Scientist: The target is an RNase A-like domain-containing protein from Bacillaceae.

Target sequence: MNEVKDASLNRIKKVEGGVVEKGAKGIDAADPDLIRKIDVDFLDRMEAAGGHTLDRHVSKTNEELIKRSIQEDVEAATTFTNKQIAIKAIQENLRKNADDIAKWLNESDAGRKIFDVSHNHPIGKGVLRDKKYVVYNLTNSRRAVKNGCHR

Starting minibinder: SEEEEELEFIILLMMMRMGNTEGLKTIKAYLQQQAEEQAEKDPERAARYRRLLAKVERRLAEEAAENQ

In silico complex, binder last:
């Protein structure tokens, strides 16, 4: 009902300000090449602005991981080695999944989605409750998120 | 700077879609602060923050209703 009127206004605003056209809403049409450009310095700034939520998920001791497994009733509890490694693992995940992330962001009714990456290096460690809390090297960023890093 | 703005909003959109209630509250506070800081310097950017803020607030309200 208002769309014919809005289309006319958008054309006028486009001529006067160059603000409102489909291309101008680039945030609504995620570009995988932009996602690939996200670097560790940018992610570090976002983490600082977001209140340092990664601090709960980095540099935890084996005892802290065992306590978390018991308190949260989870089979595996994990930690990133440190914040620098965590941010780089996230950056690697974004780069390797950029096309799928862009598709996910552009879908109008997409819910939560899990993006996993196997890294060619350790990114942290975990303990396994059903194996008497044996310590293992963590190399998959999806597993880090699912098993304790973002719970 | 224009590219950095787009990157920021892409990440904020991802965080909003993936976030739990605590994450959404963190994003809300960030968006409120940024909208205020940009209001006079860059009103168009402040409006972008406010539009995303409205989406975050709607999502938080929906989650509060679902948890009742």
């Amino acid at each position: 009902m208002n769309e014919v009127k809005d289309a006319s206004l958008n054309r006028i605003k486009k001529v006067e300000g160059g603000v409102v056209e489909k291309g101008a809403k680039g945030i609504d049409a995620a570009d995988p090449d932009l996602i690939r450009k996200i670097d560790v310095d940018f992610l570090d700034r976002m983490e600082a602005a977001g209140g340092h939520t990664l601090d709960r998920h980095v540099s935890k001791t084996n005892e802290e991981l065992i306590k978390r497994s018991i308190q949260e009733d989870v089979e595996a509890a994990t930690t990133f080695t440190n914040k620098q490694i965590a941010i780089k693992a996230i950056q690697e995940n974004l780069r390797k999944n950029a096309d799928d992330i862009a598709k996910w962001l552009n879908e109008s009714d997409a819910g939560r989605k899990i993006f996993d990456v196997s890294h060619n290096h350790p990114i942290g460690k975990g303990v396994l409750r059903d194996k008497k809390y044996v310590v293992y090297n963590l190399t998959n960023s999806r597993r880090a998120v699912k098993n304790g890093c973002h719970r | 700077s224009e590219e950095e703005e787009e990157l920021e909003f892409i990440i904020l959109l991802m965080m909003m879609r993936m976030g739990n209630t605590e994450g959404l509250k963190t994003i809300k506070a960030y968006l409120q602060q940024q909208a205020e800081e940009q209001a006079e310097k860059d009103p168009e950017r402040a409006a972008r923050y406010r539009r995303l803020l409205a989406k975050v607030e709607r999502r938080l309200a929906e989650e509060a209703a679902e948890n009742q």

All structures and binding effects here are computed predictions, not measurements.

Which direction does predicted binding move with I11Y?

Colleague: Upward, so it enters the parent sequence. The starting binder has no reliable placement, whereas Tyr11, on its first helix, rests against the target's Phe42, Leu43 and Met46. A broad ring probably anchors it on this hydrophobic patch.

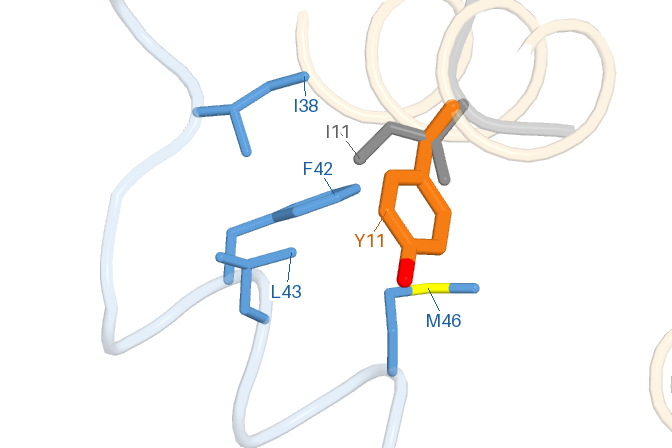
I11Y near target Phe42, Leu43 and Met46, with the old side chain gray, the new one orange and target residues blue. These views use one predicted model apiece and draw its polar contacts as dashes; a bond that most other predictions lack is treated as absent in the text.

Scientist: Does M14I give the target a stronger predicted partner than the parent sequence?

Colleague: Yes, a stronger one, and it stays. Met14 touches the target's Leu94, Ile101 and Leu105; Ile14 touches Ile35 and Ile101. The binder shifts, bringing its Leu12 onto target Met46. The shorter, branched side chain may seat the helix better.

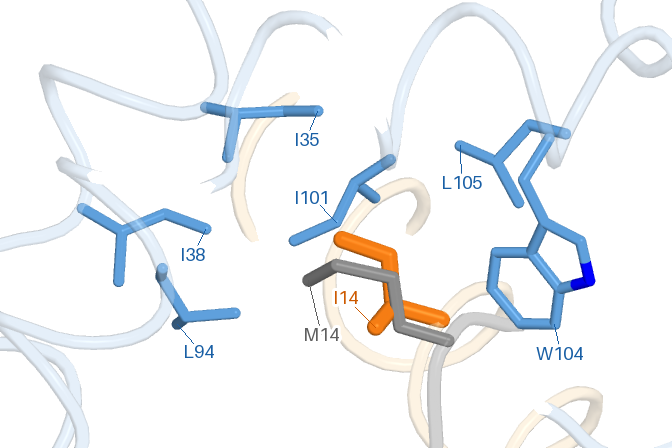
M14I near target Ile35, Leu94, Ile101 and Leu105.

Scientist: Would E8D with Y11T make predicted binding worse or better?

Colleague: Far worse, so both are dropped. Glu8 lies against the target's Phe42 and Met46, and Tyr11 also reaches Ile38, Leu43 and Leu94. With both shortened, the binder has no dependable placement, perhaps because that patch is left uncovered.

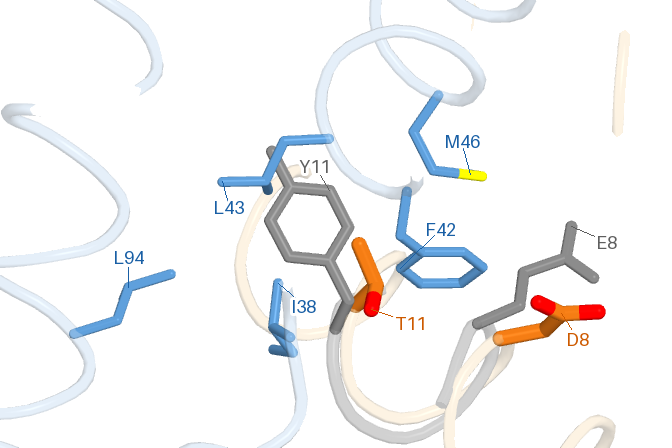
E8D and Y11T near target Phe42, Leu43 and Met46.

Scientist: Is I10L predicted to be beneficial, detrimental or neutral?

Colleague: Neutral, so Ile10 stays. Leucine keeps the target's Ala30, Leu34 and Ile35 but loses Leu105, while binder Met18 gains target Ile101. Either hydrophobic shape seems acceptable.

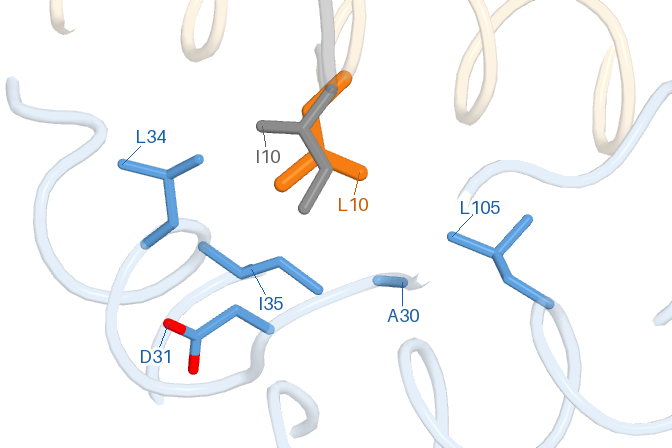
I10L near target Ala30, Leu34, Ile35 and Leu105.

Scientist: Where do L7E and L13A together send predicted binding?

Colleague: Downward, and neither is kept. Leu7 covers the target's Leu34, Lys37 and Phe42, but Glu7 retains only Leu34. Ala13 merely grazes target Leu105, which Leu13 sits against. Both give up hydrophobic contact, so either could be responsible.

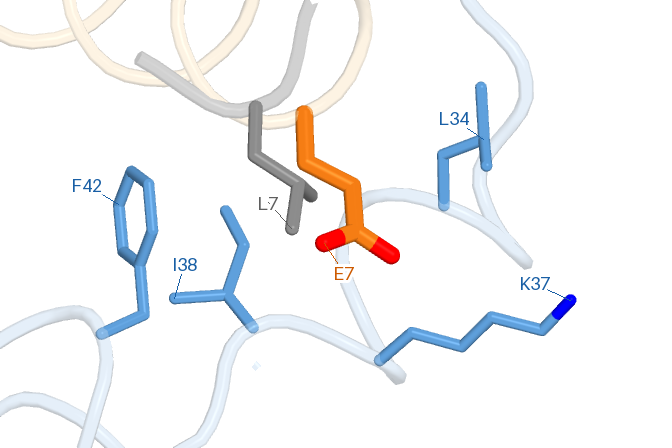
L7E near target Leu34, Lys37 and Phe42.

Scientist: Do L7Y and E22R make a stronger predicted partner?

Colleague: No, an equivalent one, so the parent sequence stands. Tyr7 keeps leucine's contacts and adds target Ile38. On the second helix, Glu22 has no consistent partner, while Arg22 meets the target's like-charged Arg56. A gain and a penalty may cancel, or both may matter little.

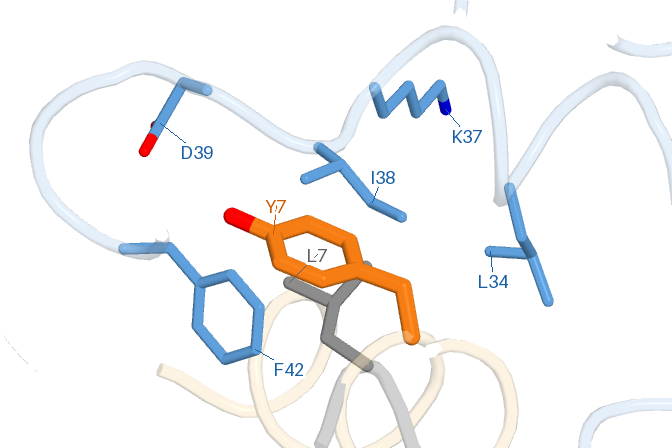
L7Y near target Leu34, Lys37, Ile38 and Phe42.

Scientist: Would the binder be expected to bind worse or better with L13M and M18Q?

Colleague: Better, and both carry forward. Position 13 moves from the target's Leu105 to its Gly18. Binder Met18 touches target Trp104, Phe115 and Arg143; Gln18 keeps Trp104, hydrogen-bonds to the Lys113 backbone and makes a backbone hydrogen bond with Arg112. That arginine also gains a backbone bond from binder Gly19 and a salt bridge with binder Glu63. Polar pairing with this loop plausibly helps, though the step doesn't separate the replacements.

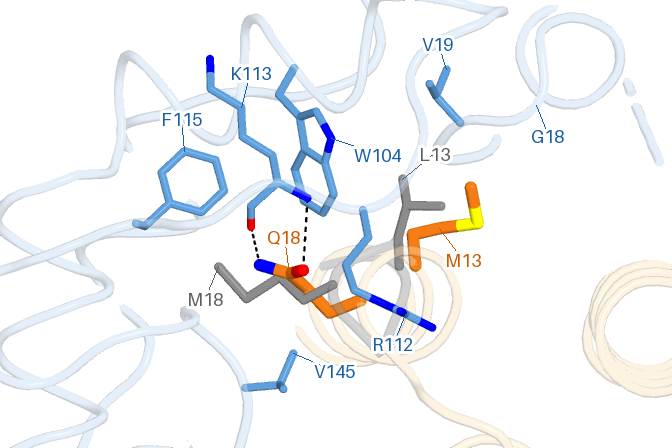
L13M and M18Q near target Gly18, Trp104, Arg112 and Lys113.

Scientist: Which predicted label fits E6A with Y11M: beneficial, detrimental or neutral?

Colleague: Detrimental, so both are discarded. Position 6 only brushes the target either way. Met11 keeps the target's Phe42, Leu43 and Met46 but loses Ile38, and binder Leu7 and Tyr30 lose contacts too. A flexible chain may fill this site less well than a ring.

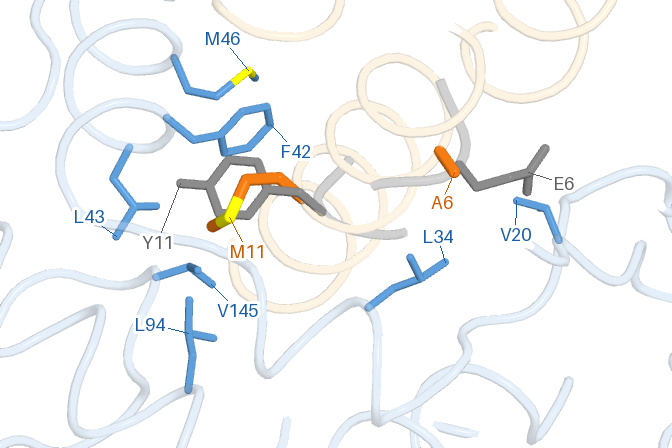
E6A and Y11M near target Leu34, Phe42, Leu43 and Met46.

Scientist: Which way does predicted binding go with E22R and T26V?

Colleague: Nowhere; it stays flat, and neither is adopted. Val26 touches the target's Gly50 and Thr53, just as threonine does. Arg22 turns a salt bridge with target Arg56 into a like-charge encounter, which suggests that bridge is dispensable here.

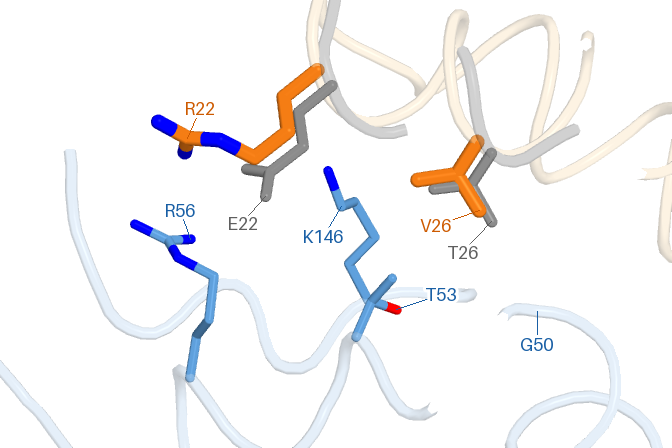
E22R and T26V near target Gly50, Thr53 and Arg56.

Scientist: Is a stronger partner predicted with T26H alone?

Colleague: No, an equivalent one, so the parent sequence is unchanged. His26 keeps threonine's contact with target Thr53 and gives up Gly50, apparently at little cost.

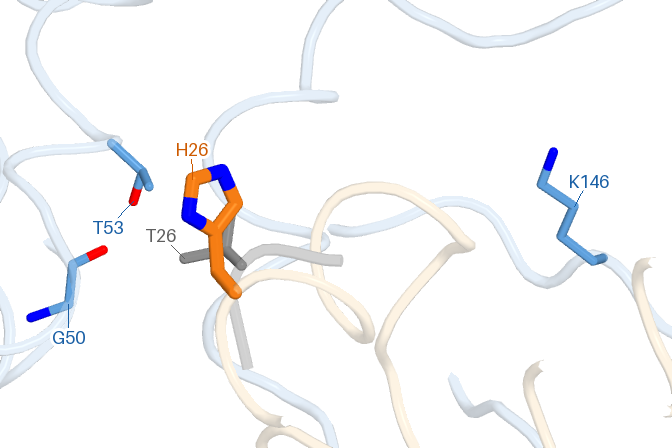
T26H near target Gly50 and Thr53.

Scientist: Would G23E together with T26H make modelled binding worse or better?

Colleague: Better, and both are kept. His26 now hydrogen-bonds to the target's Gly50 backbone and touches Gly51 and Thr53. Binder Arg17 gains target Ala110, while the Glu63 salt bridge disappears. Since T26H alone is neutral, G23E seems to matter, yet neither Gly23 nor Glu23 has a steady target contact. Glutamate may stabilize the second helix, as it favors helices more than glycine does.

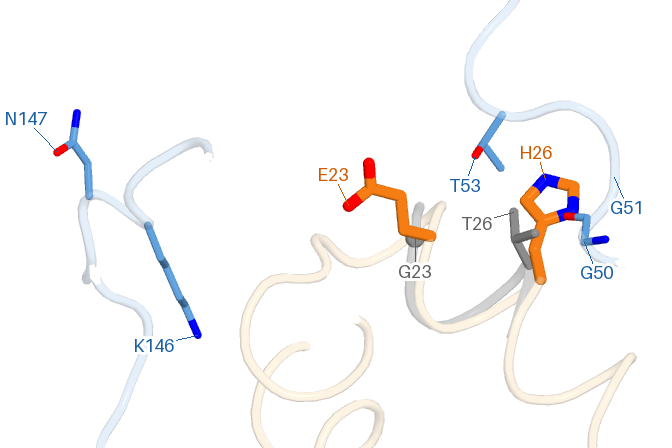
G23E and T26H near target Gly50, Gly51 and Thr53.

Scientist: Choose a predicted label for Y11F with R59Y: beneficial, detrimental or neutral.

Colleague: Detrimental, so the parent sequence stands. Phe11 keeps tyrosine's contacts and adds target Leu94. Tyr59, on the third helix, has no steady partner, but removes Arg59's like-charge approach to target Arg112. Those changes look favorable, so the contacts don't explain the decline, although binder Arg17 does lose target Ala110.

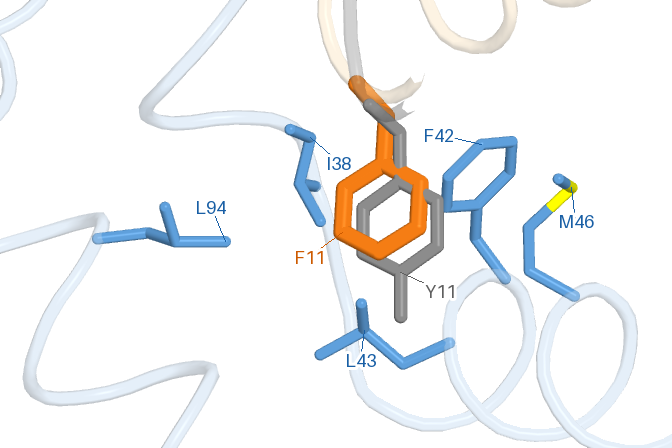
Y11F near target Phe42, Leu43, Met46 and Leu94.

Scientist: How does predicted binding move with L7I and K55L?

Colleague: Upward, and both join the parent sequence. Leu7 here touches the target's Leu34 and Lys37; Ile7 touches Leu34 and Phe42. Position 55 has no lasting target contact before or after. As the binder shifts, its Glu22 and Glu23 reach target Thr53, with Glu23 forming a hydrogen bond. The new seating may explain the gain, but neither replacement can be credited alone.

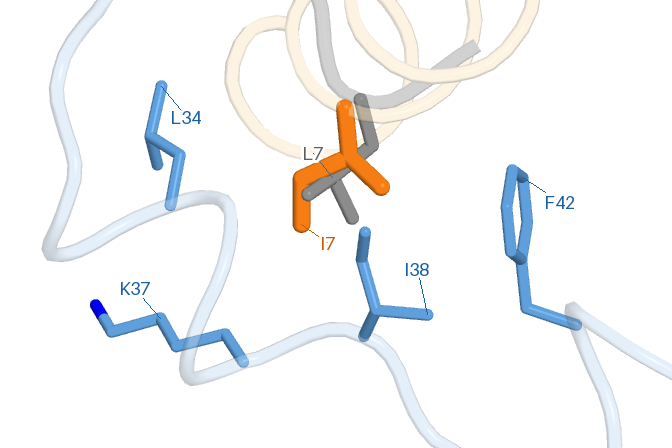
L7I near target Leu34, Lys37 and Phe42.

Scientist: Do E8V and R17D give a stronger predicted partner?

Colleague: No, a far weaker one, and both are dropped. Val8 touches target Phe42 as Glu8 does. Arg17 lies along the target's Trp104 and Leu105 and hydrogen-bonds to their backbones and that of Glu107. Asp17 keeps only the Trp104 contact, and binder Gln18 loses its loop bonds. A short acid cannot donate hydrogen bonds to the carbonyls at a helix end, making R17D the likelier cause.

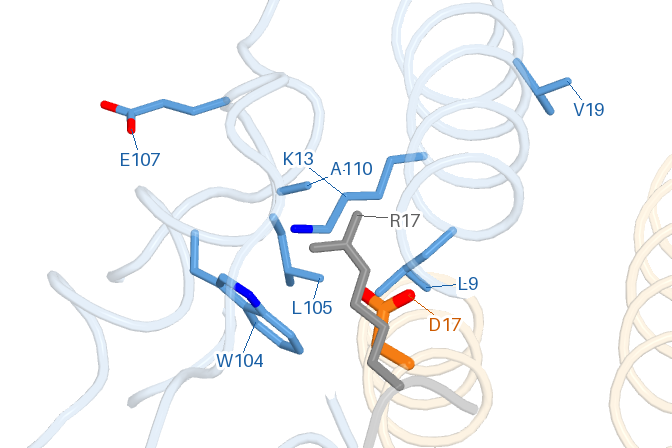
R17D near target Trp104, Leu105 and Glu107.

Scientist: Would Y11E with H26K be worse or better for predicted binding?

Colleague: Worse, so neither stays. Tyr11 covers the target's Phe42, Leu43 and Met46 and now hydrogen-bonds to Arg143. Glu11 keeps only Met46 and forms a salt bridge with Arg45. Lys26 retains histidine's contact with target Gly50 and trades Gly51 for a hydrogen bond to His52. The new polar links probably don't repay the lost hydrophobic cover.

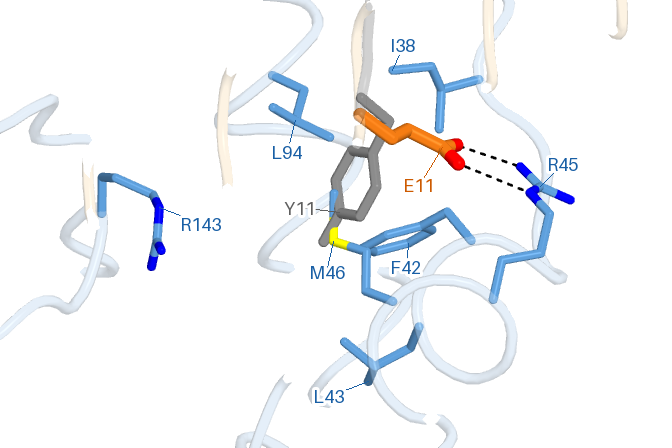
Y11E near target Phe42, Arg45, Met46 and Arg143.

Scientist: And Q18F with H26E: beneficial, detrimental or neutral in the predictions?

Colleague: Strongly detrimental, so both are discarded. Phe18 keeps the target's Trp104 and Arg143 and adds Phe115, but loses Gln18's hydrogen bonds to Arg112 and Lys113. Position 26 leaves target Gly50 and Gly51 for Thr53, and binder Arg17 loses its bond to target Glu107. Disrupting the loop's hydrogen bonds is a plausible cause, though H26E may contribute.

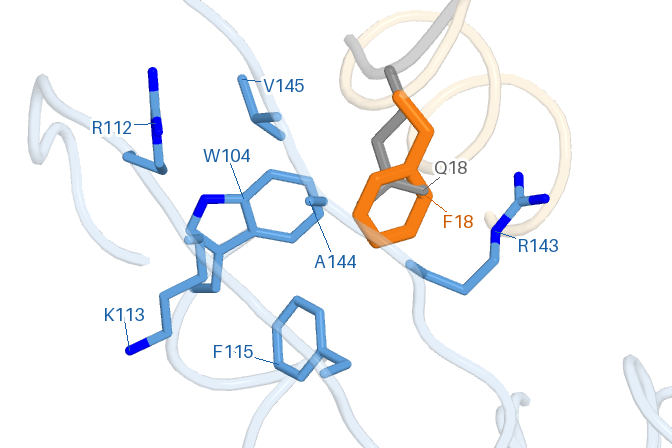
Q18F near target Trp104, Arg112, Lys113 and Phe115.

Scientist: Which design comes out best overall?

Colleague: The one carrying L7I, I11Y, L13M, M14I, M18Q, G23E, T26H and K55L. It is predicted to bind far better than the start, with a confidently modelled interface.

Final sequence: SEEEEEIEFIYLMIMMRQGNTEELKHIKAYLQQQAEEQAEKDPERAARYRRLLALVERRLAEEAAENQ

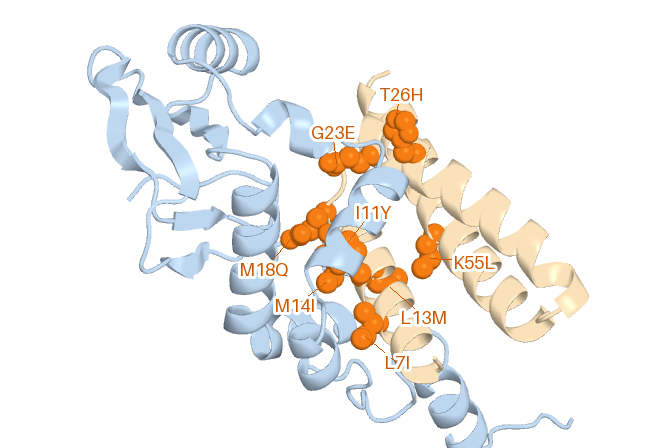
The final complex, with the target pale blue, the binder pale orange and side chains that differ from the start as orange spheres.

Scientist: What does this target want from a binder?

Colleague: The predictions favor a first helix with a hydrophobic face. That means tyrosine at binder position 11 over the target's Phe42, Leu43 and Met46, isoleucine at 14 by Ile101, Trp104 and Leu105, and hydrophobic side chains at 7 and 10 against Leu34 and its neighbors.

Beside that face, they favor hydrogen bonding to the target's backbone, from binder Arg17 around Trp104 to Glu107 and from binder Gln18 at Arg112 and Lys113. On the second helix, they favor Glu23 and His26 together, near the target's Thr53 and Gly50 respectively. The charge at binder position 22 seems to matter less.

They disfavor designs that give up Tyr11, put an acid at binder position 7 or 17, or put phenylalanine at 18. Those warnings all come from paired replacements, so each position's share remains an inference.